# Editing a nanobody against ribosomal protein uL13

The starting nanobody sat across the strands of bacterial uL13, a protein of the large ribosomal subunit, with CDR2 along the target's N-terminal stretch and CDR3 against its C-terminal end.

Target: MKTAVQRKVEVIDAADAPLGRLASRAAVLLIGKHKANYAPNADAGDFVHIKNAAKIKLTGKKRQQKVYKWYTGYQGGLRTEPLKSVIAKSPAEVIKKAVKNMLPKNTFQTPRLRRLRITD

Starting nanobody: QVQLQESGGGLVQPGGSLRLSCAASGSLSNYYFTGWYRQVPGKERELVATIDRDDDTAFADSARGRFTISRGNAKNTVYLQMNNLKPEDTAVYYCWSEKGWYASGSTWGQGTQVTVSS

Predicted complex (target, then binder):
Amino acid sequence: MKTAVQRKVEVIDAADAPLGRLASRAAVLLIGKHKANYAPNADAGDFVHIKNAAKIKLTGKKRQQKVYKWYTGYQGGLRTEPLKSVIAKSPAEVIKKAVKNMLPKNTFQTPRLRRLRITD
Amino acid sequence: QVQLQESGGGLVQPGGSLRLSCAASGSLSNYYFTGWYRQVPGKERELVATIDRDDDTAFADSARGRFTISRGNAKNTVYLQMNNLKPEDTAVYYCWSEKGWYASGSTWGQGTQVTVSS
Repeated sequence: MKTAVQRKVEVIDAADAPLGRLASRAAVLLIGKHKANYAPNADAGDFVHIKNAAKIKLTGKKRQQKVYKWYTGYQGGLRTEPLKSVIAKSPAEVIKKAVKNMLPKNTFQTPRLRRLRITD
Repeated sequence: QVQLQESGGGLVQPGGSLRLSCAASGSLSNYYFTGWYRQVPGKERELVATIDRDDDTAFADSARGRFTISRGNAKNTVYLQMNNLKPEDTAVYYCWSEKGWYASGSTWGQGTQVTVSS
């Protein structure tokens, strides 16, 4: 059995923070690249709590280009929704998806996402 | 669902120690994180320490090096050992457990007062 890991609790305020910058910072903290003892084969990243998720700032081209898609329940009924509207409904899911897309796709991705707590 | 009951709070002088206990009404095996938040009146609750199912821990900067967190033998109890207490540690401490990685499925205790008086 491996030695239990001691992690830091990192708190990030999402209020007026650009989504991409917020997600990138959270990913770095979850991976642990900021730590002197960082190793790619060990999961020593931090616990990350993002607060004020509903107050996240949408800026630039990504805000203008992002749409989310869903199904209306019959063939050919695909709909799209602006990122701003999705954030109003579930800011946590938008932030989670952005962070997930910035994490390496390896066996540590799921444990890292478990250490991501997002609250409004 | 699981109910949490805190104990061990009280009045202590700066530099002193307290051990908080959190007793769960049933198994915490369905909860991935268990830990402690604290709240100063007029401020938001802040996460102080947590322990996960693999016994990995996480601490806020204000607690690192002074606090430790552990499980009891039956895994229905979690302890927060607080050493070298400072006046700024004065708060209501809440035991907390969470099933998921988001704020879904959380349960909270009623809180226990810790007062560090100079």

Binder F33, L47, T50 and A58 surrounded target F47, while binder D56, D61 and E98 formed salt bridges with target R7, K8 and R117, respectively. Numbering runs sequentially along each chain, with no antibody scheme.

All structures and binding outcomes here were computed, and none was checked by experiment. Each mutant carried two binder edits and was compared with the parent sequence, meaning the best design up to that point.

## CDR2 and the CDR3 loop

The first mutant combined D56->W and A103->T. D56 had bridged to target R7 and hydrogen-bonded to the V5 backbone, while A103 grazed target R117, I118 and T119. This variant was a drop, predicted to bind far worse. It could not be placed reliably, perhaps because a bulky indole had replaced a charge partner for R7.

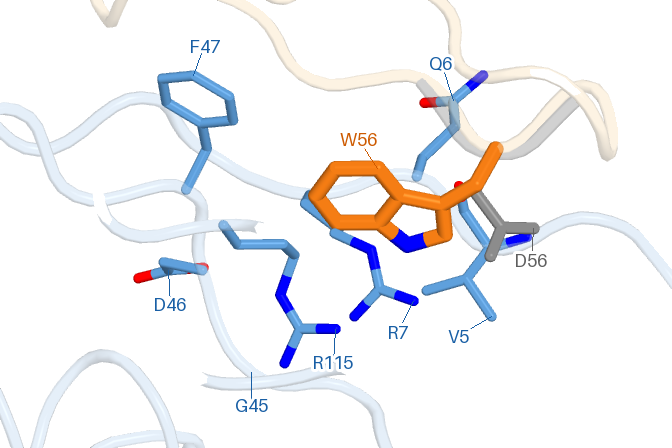
D56->W laid onto the parent's pose near target V5, R7 and F47, with the old side chain gray, the new one orange and target residues blue. Throughout, dashed lines are the polar contacts of just the one model drawn; a bond that most other predictions lack is treated as absent in the text.

Next came W101->Q and A103->G. W101 had rested against target K96, L113, R114 and L116, and A103 had only its light contacts. With these edits, predicted binding appeared enhanced, and the mutant became the parent sequence. Q101 hydrogen-bonded to the backbone of target L113, R114 and L116, and G103 paired with the I118 backbone. Binder D54 and D56 also gained salt bridges to target R114 and R115. Exposed backbone probably suited an amide better than a large ring.

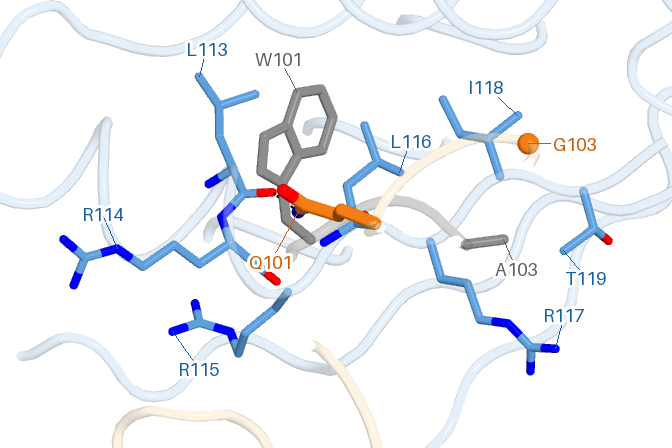
W101->Q and A103->G beside target L113, R114, L116 and I118.

W96->N and Y102->N replaced two aromatics, the first lying against target R117 and the second against A92, K96, L116 and I118. Introducing them was predicted to lower binding. N96 made no lasting contact and N102 only brushed target I118 and T119, so asparagine was probably too small and polar to cover these surfaces.

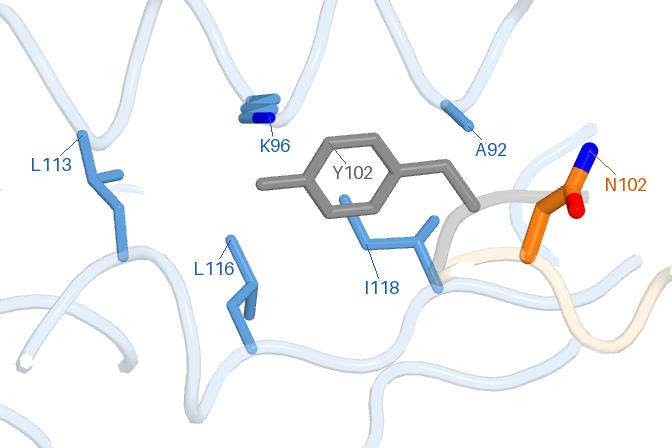
Y102->N near target A92, K96, L116 and I118.

D54->E lengthened the partner of target R114, and A58->R replaced a methyl group nestled against target R7 and F47. The variant was discarded, with much weaker computed binding. No dependable pose emerged. A long cation may have been both crowded and repelled beside R7.

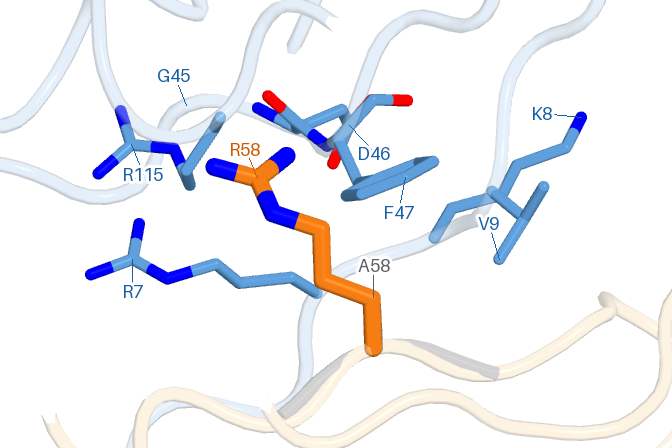
A58->R laid onto the parent's pose near target R7, F47 and R115.

T57->L and S106->H changed residues that had only skimmed target R7 and R117, respectively. In their presence, modelled binding appeared greatly diminished. L57 made backbone hydrogen bonds with target V5 and R7, but H106 had no stable contact, and binder G103 lost its bond to target I118. These changes did not readily explain so large a decline.

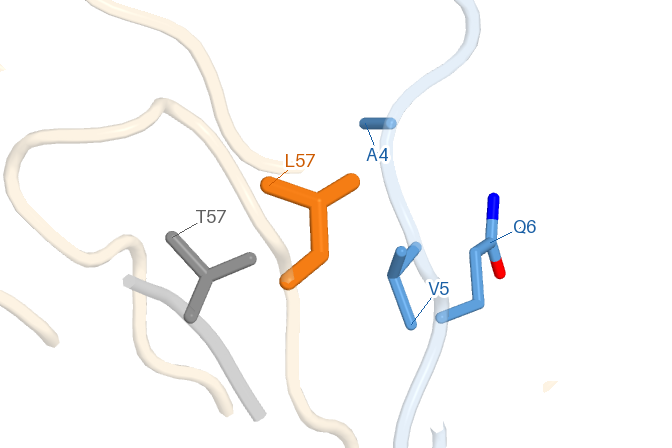
T57->L alongside target A4, V5 and Q6.

D56->E was paired with A58->Y. D56 had bridged target R7 and R115, and A58 had sat against R7 and F47. Introducing the pair was expected to lower binding sharply. The model found no trustworthy placement, again suggesting little room at binder position 58, although E56 may have contributed.

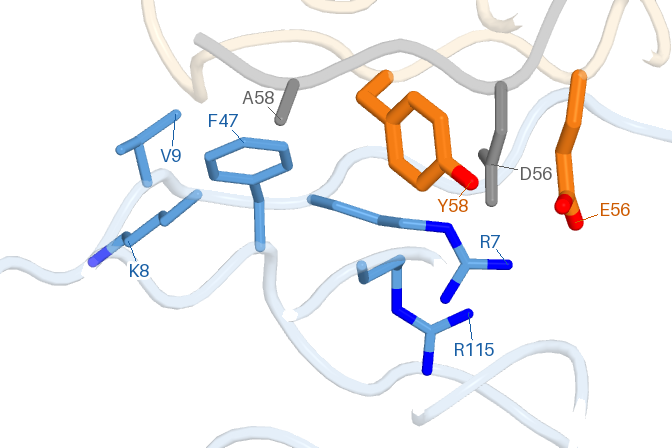
A58->Y and D56->E near target R7, F47 and R115.

Q101->L and Y102->I altered the residues holding the target's L113, R114 and L116 backbone and the patch around its I118. This was a drop, predicted to bind worse. L101 still touched target R114, but its side chain could not hydrogen-bond, and I102 made no consistent contact. Hydrophobicity alone seemed insufficient here.

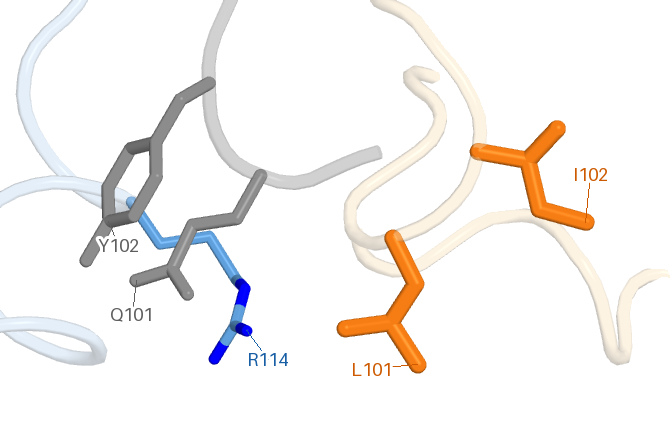
Q101->L and Y102->I near target R114, with the old binder laid onto the new pose.

Another mutant joined D56->E with Q101->Y, changing the partner of target R7 and R115 and the amide bonded to the target backbone. Predicted binding appeared much diminished. E56 bridged only to R7, and Y101 leaned on target R114 without those hydrogen bonds. Binder Y102 also left target L116 and I118, possibly displaced by the neighboring ring.

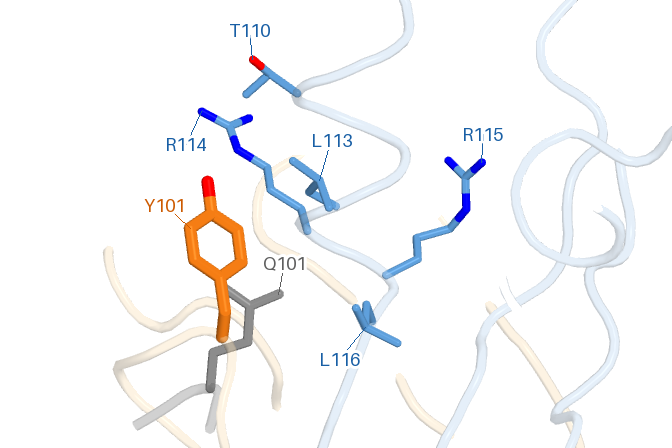
Q101->Y beside target L113, R114 and L116.

## Around target F47 and the N-terminal stretch

F33->E replaced a ring touching target F47 and R117, and F59->Y changed a residue whose backbone paired with target R7 and V9. Together they were predicted to lower binding substantially. E33 kept F47 and hydrogen-bonded to target H49 but left R117, while Y59 lost the V9 bond. Both reduced aromatic coverage and weaker backbone pairing may have mattered.

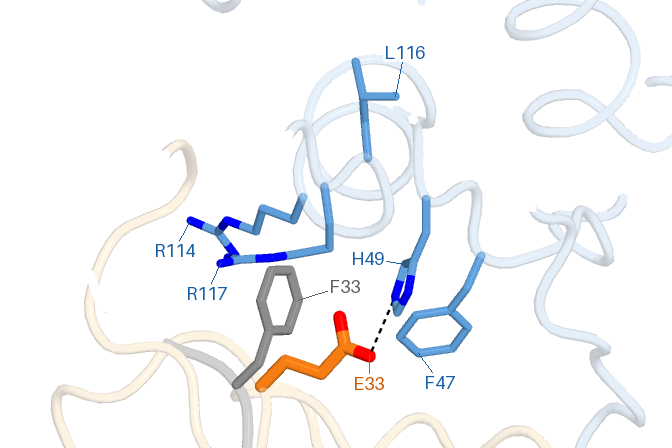
F33->E near target F47, H49 and R117.

T50->R and S106->P followed. T50 had lain against target F47, and S106 was at the fringe of target R117. The variant was dropped, as its computed binding was far worse. Its pose was uncertain. Arginine may have crowded F47, or proline may have distorted CDR3.

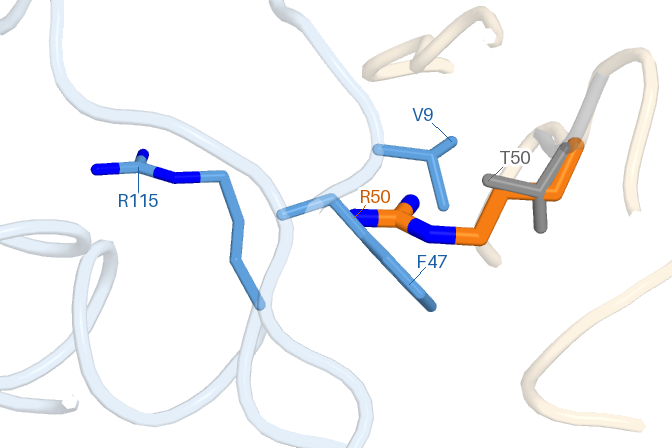
T50->R laid onto the parent's pose near target V9, F47 and R115.

D56->S removed the charge facing target R7 and R115, while T57->V changed a residue in slight contact with R7. Binding appeared diminished in the prediction. The binder shifted, with S56 bonding to the target V5 backbone and V57 to that of V5 and R7. These gains apparently did not repay the lost salt bridges, including binder D54's to target R114.

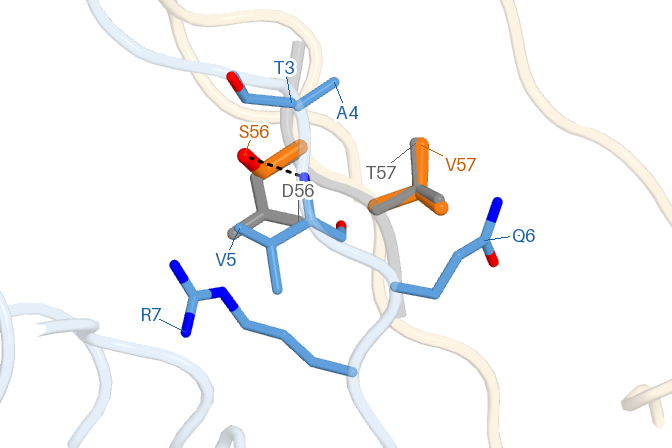
D56->S and T57->V near target V5, Q6 and R7, with the old binder laid onto the new pose.

## The arginine-rich surface and its neighbors

Y32->F changed a residue that grazed target R114, and E98->Q neutralized the partner of target R117. Introducing them was predicted to lower binding greatly. The pose moved, putting F32 against R117 and bonding Q98 to the target I118 backbone. Binder F33 and T50 lost target F47, suggesting that the salt bridge had helped position the whole interface.

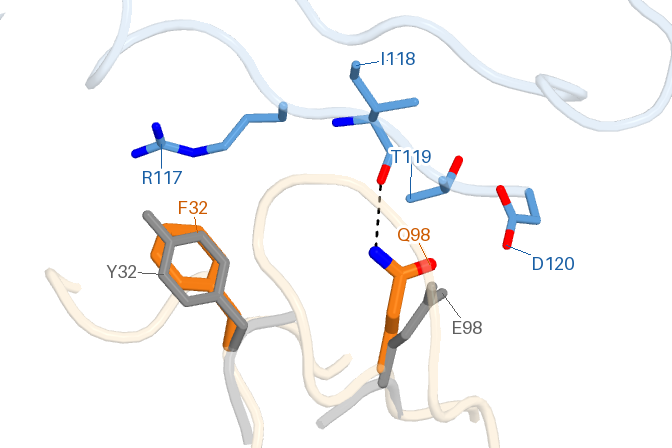
E98->Q and Y32->F near target R117 and I118, with the old binder laid onto the new pose.

F33->M and D56->V replaced the ring spanning target F47 and R117 and the acid between target R7 and R115. This variant was a drop, with weaker expected binding. Both new side chains touched F47, but neither kept its arginine contacts, which extra nonpolar contact probably could not replace.

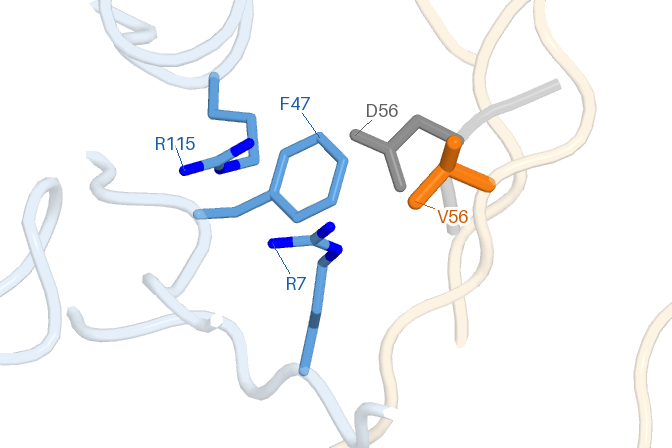
D56->V near target R7, F47 and R115.

F59->K and G103->A changed residues that bonded through their backbones, the first to target R7 and V9 and the second to I118. In their presence, computed binding appeared essentially unaffected, and the parent sequence stayed. All those bonds survived, which likely explained the tolerance. Restoring A103 at no apparent cost also hinted that Q101 had supplied most of the earlier gain.

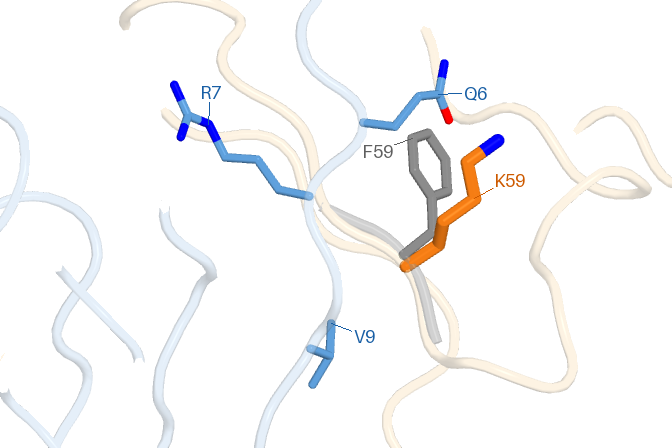
F59->K beside target Q6, R7 and V9.

F59->Y was then combined with E98->S, altering the residue paired with target R7 and V9 and the acid facing target R117. The pair was predicted to lower binding steeply. Y59 lost its backbone bonds, S98 merely brushed target T119, and binder F33 and T50 again left target F47. The missing charge was a plausible cause, but Y59 had now disrupted or accompanied disrupted pairing in two poor mutants.

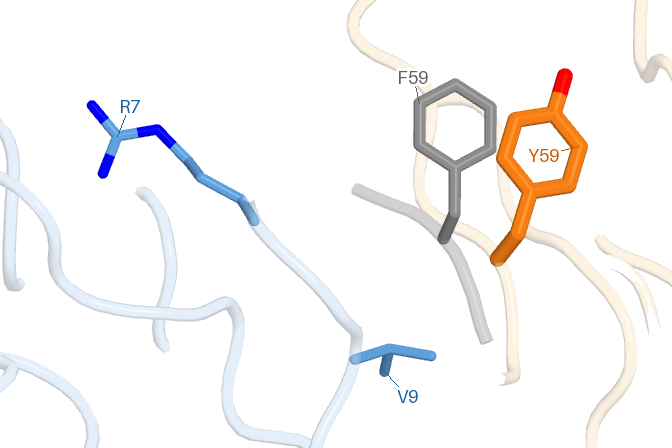
F59->Y near target R7 and V9.

Y32->W enlarged the ring at the edge of target R114, and E98->M replaced the acid bridging to target R117. The variant was dropped for worse predicted binding. W32 settled against R114, and M98 against target R117 and T119. Other contacts held, pointing to the lost salt bridge as the likely cost.

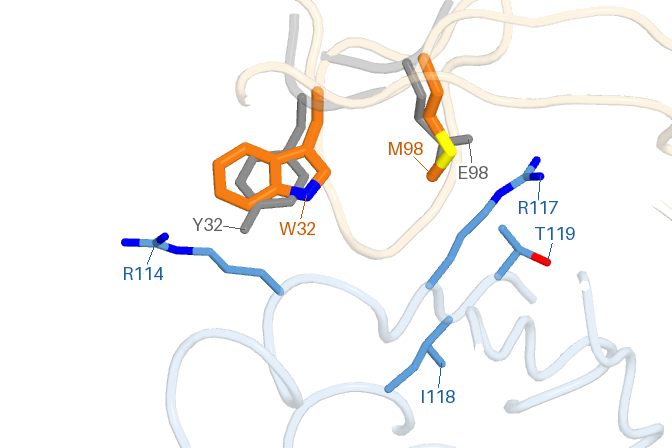
E98->M and Y32->W near target R114, R117 and T119.

F33->Y added a hydroxyl to the ring on target F47 and R117, while Y102->F removed one from the ring on target A92, K96, L116 and I118. With both edits, modelled binding appeared enhanced, and this became the parent sequence. Y33 kept its contacts and hydrogen-bonded to the backbone of target R114 and L116. F102 lay against target A92, E93, K96 and I118. Binder Q101 traded target R114 for a hydrogen bond to K96, and binder G103 lost its I118 bond. The hydroxyl seemed well placed at 33 and dispensable at 102, though neither edit was tested alone.

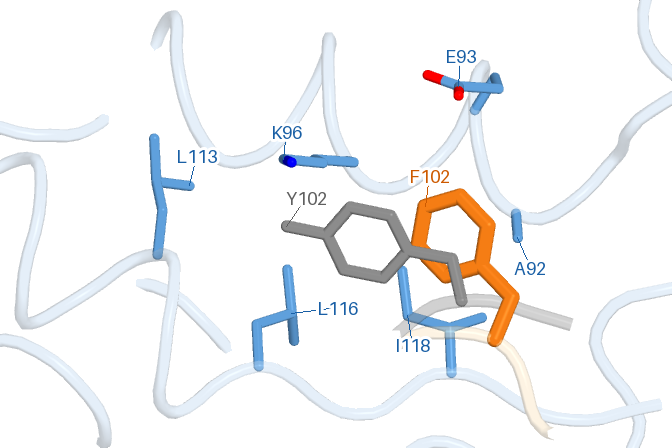
Y102->F against target A92, E93, K96 and I118.

D56->E and T57->I changed the acid bridging target R7 and R115 and its neighbor, which skimmed R7. Introducing them was predicted to lower binding. I57 added no contact, and E56 again reached only R7, suggesting that the shorter aspartate fitted better between the two arginines.

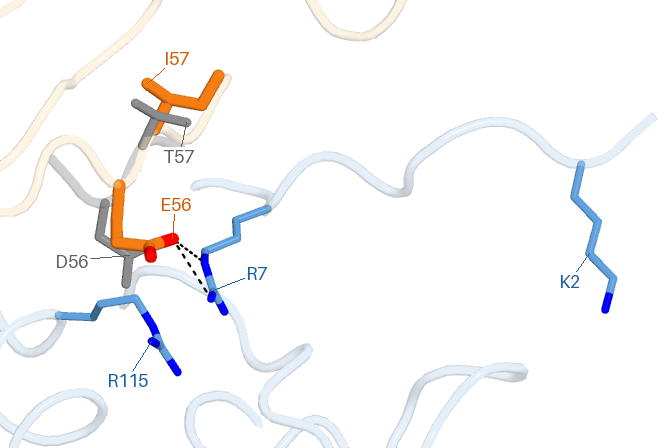
D56->E and T57->I near target R7 and R115.

## What uL13 wanted from a binder

The best design carried F33->Y, W101->Q, Y102->F and A103->G. It had a confidently modelled interface and was predicted to bind far better than the start.

Final nanobody: QVQLQESGGGLVQPGGSLRLSCAASGSLSNYYYTGWYRQVPGKERELVATIDRDDDTAFADSARGRFTISRGNAKNTVYLQMNNLKPEDTAVYYCWSEKGQFGSGSTWGQGTQVTVSS

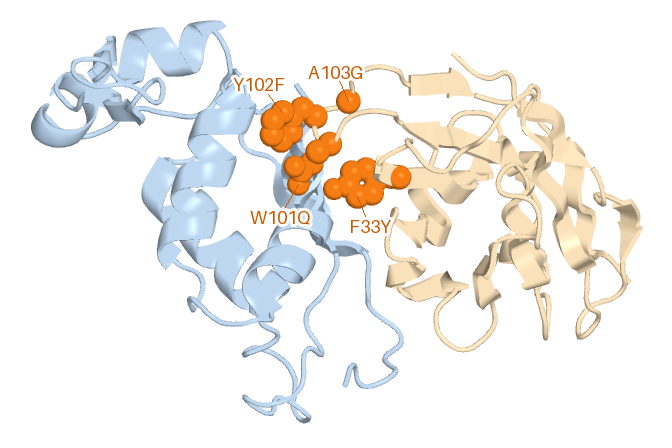
The final complex, with the target pale blue, the binder pale orange and side chains that differ from the start as orange spheres.

The predictions favored acids facing the target's arginines: binder D54 at R114, D56 between R7 and R115, and E98 at R117. They favored polar groups against the target's exposed L113 to L116 backbone, supplied by binder Y33 and Q101. Aromatic rings suited binder position 33 on target F47 and R117, position 96 on R117, and position 102 near A92, K96 and I118. Small residues suited binder positions 50 and 58 beside target F47, while position 59 accepted phenylalanine or lysine with its backbone pairing intact.

On the binder, the predictions argued against neutralizing E98, replacing D56 even with glutamate, crowding 50 or 58, and putting tyrosine at 59. They also disfavored nonpolar residues at 57, leucine or bulky rings at 101, and non-aromatic residues at 102. Because edits always came in pairs, each of these preferences remained an inference.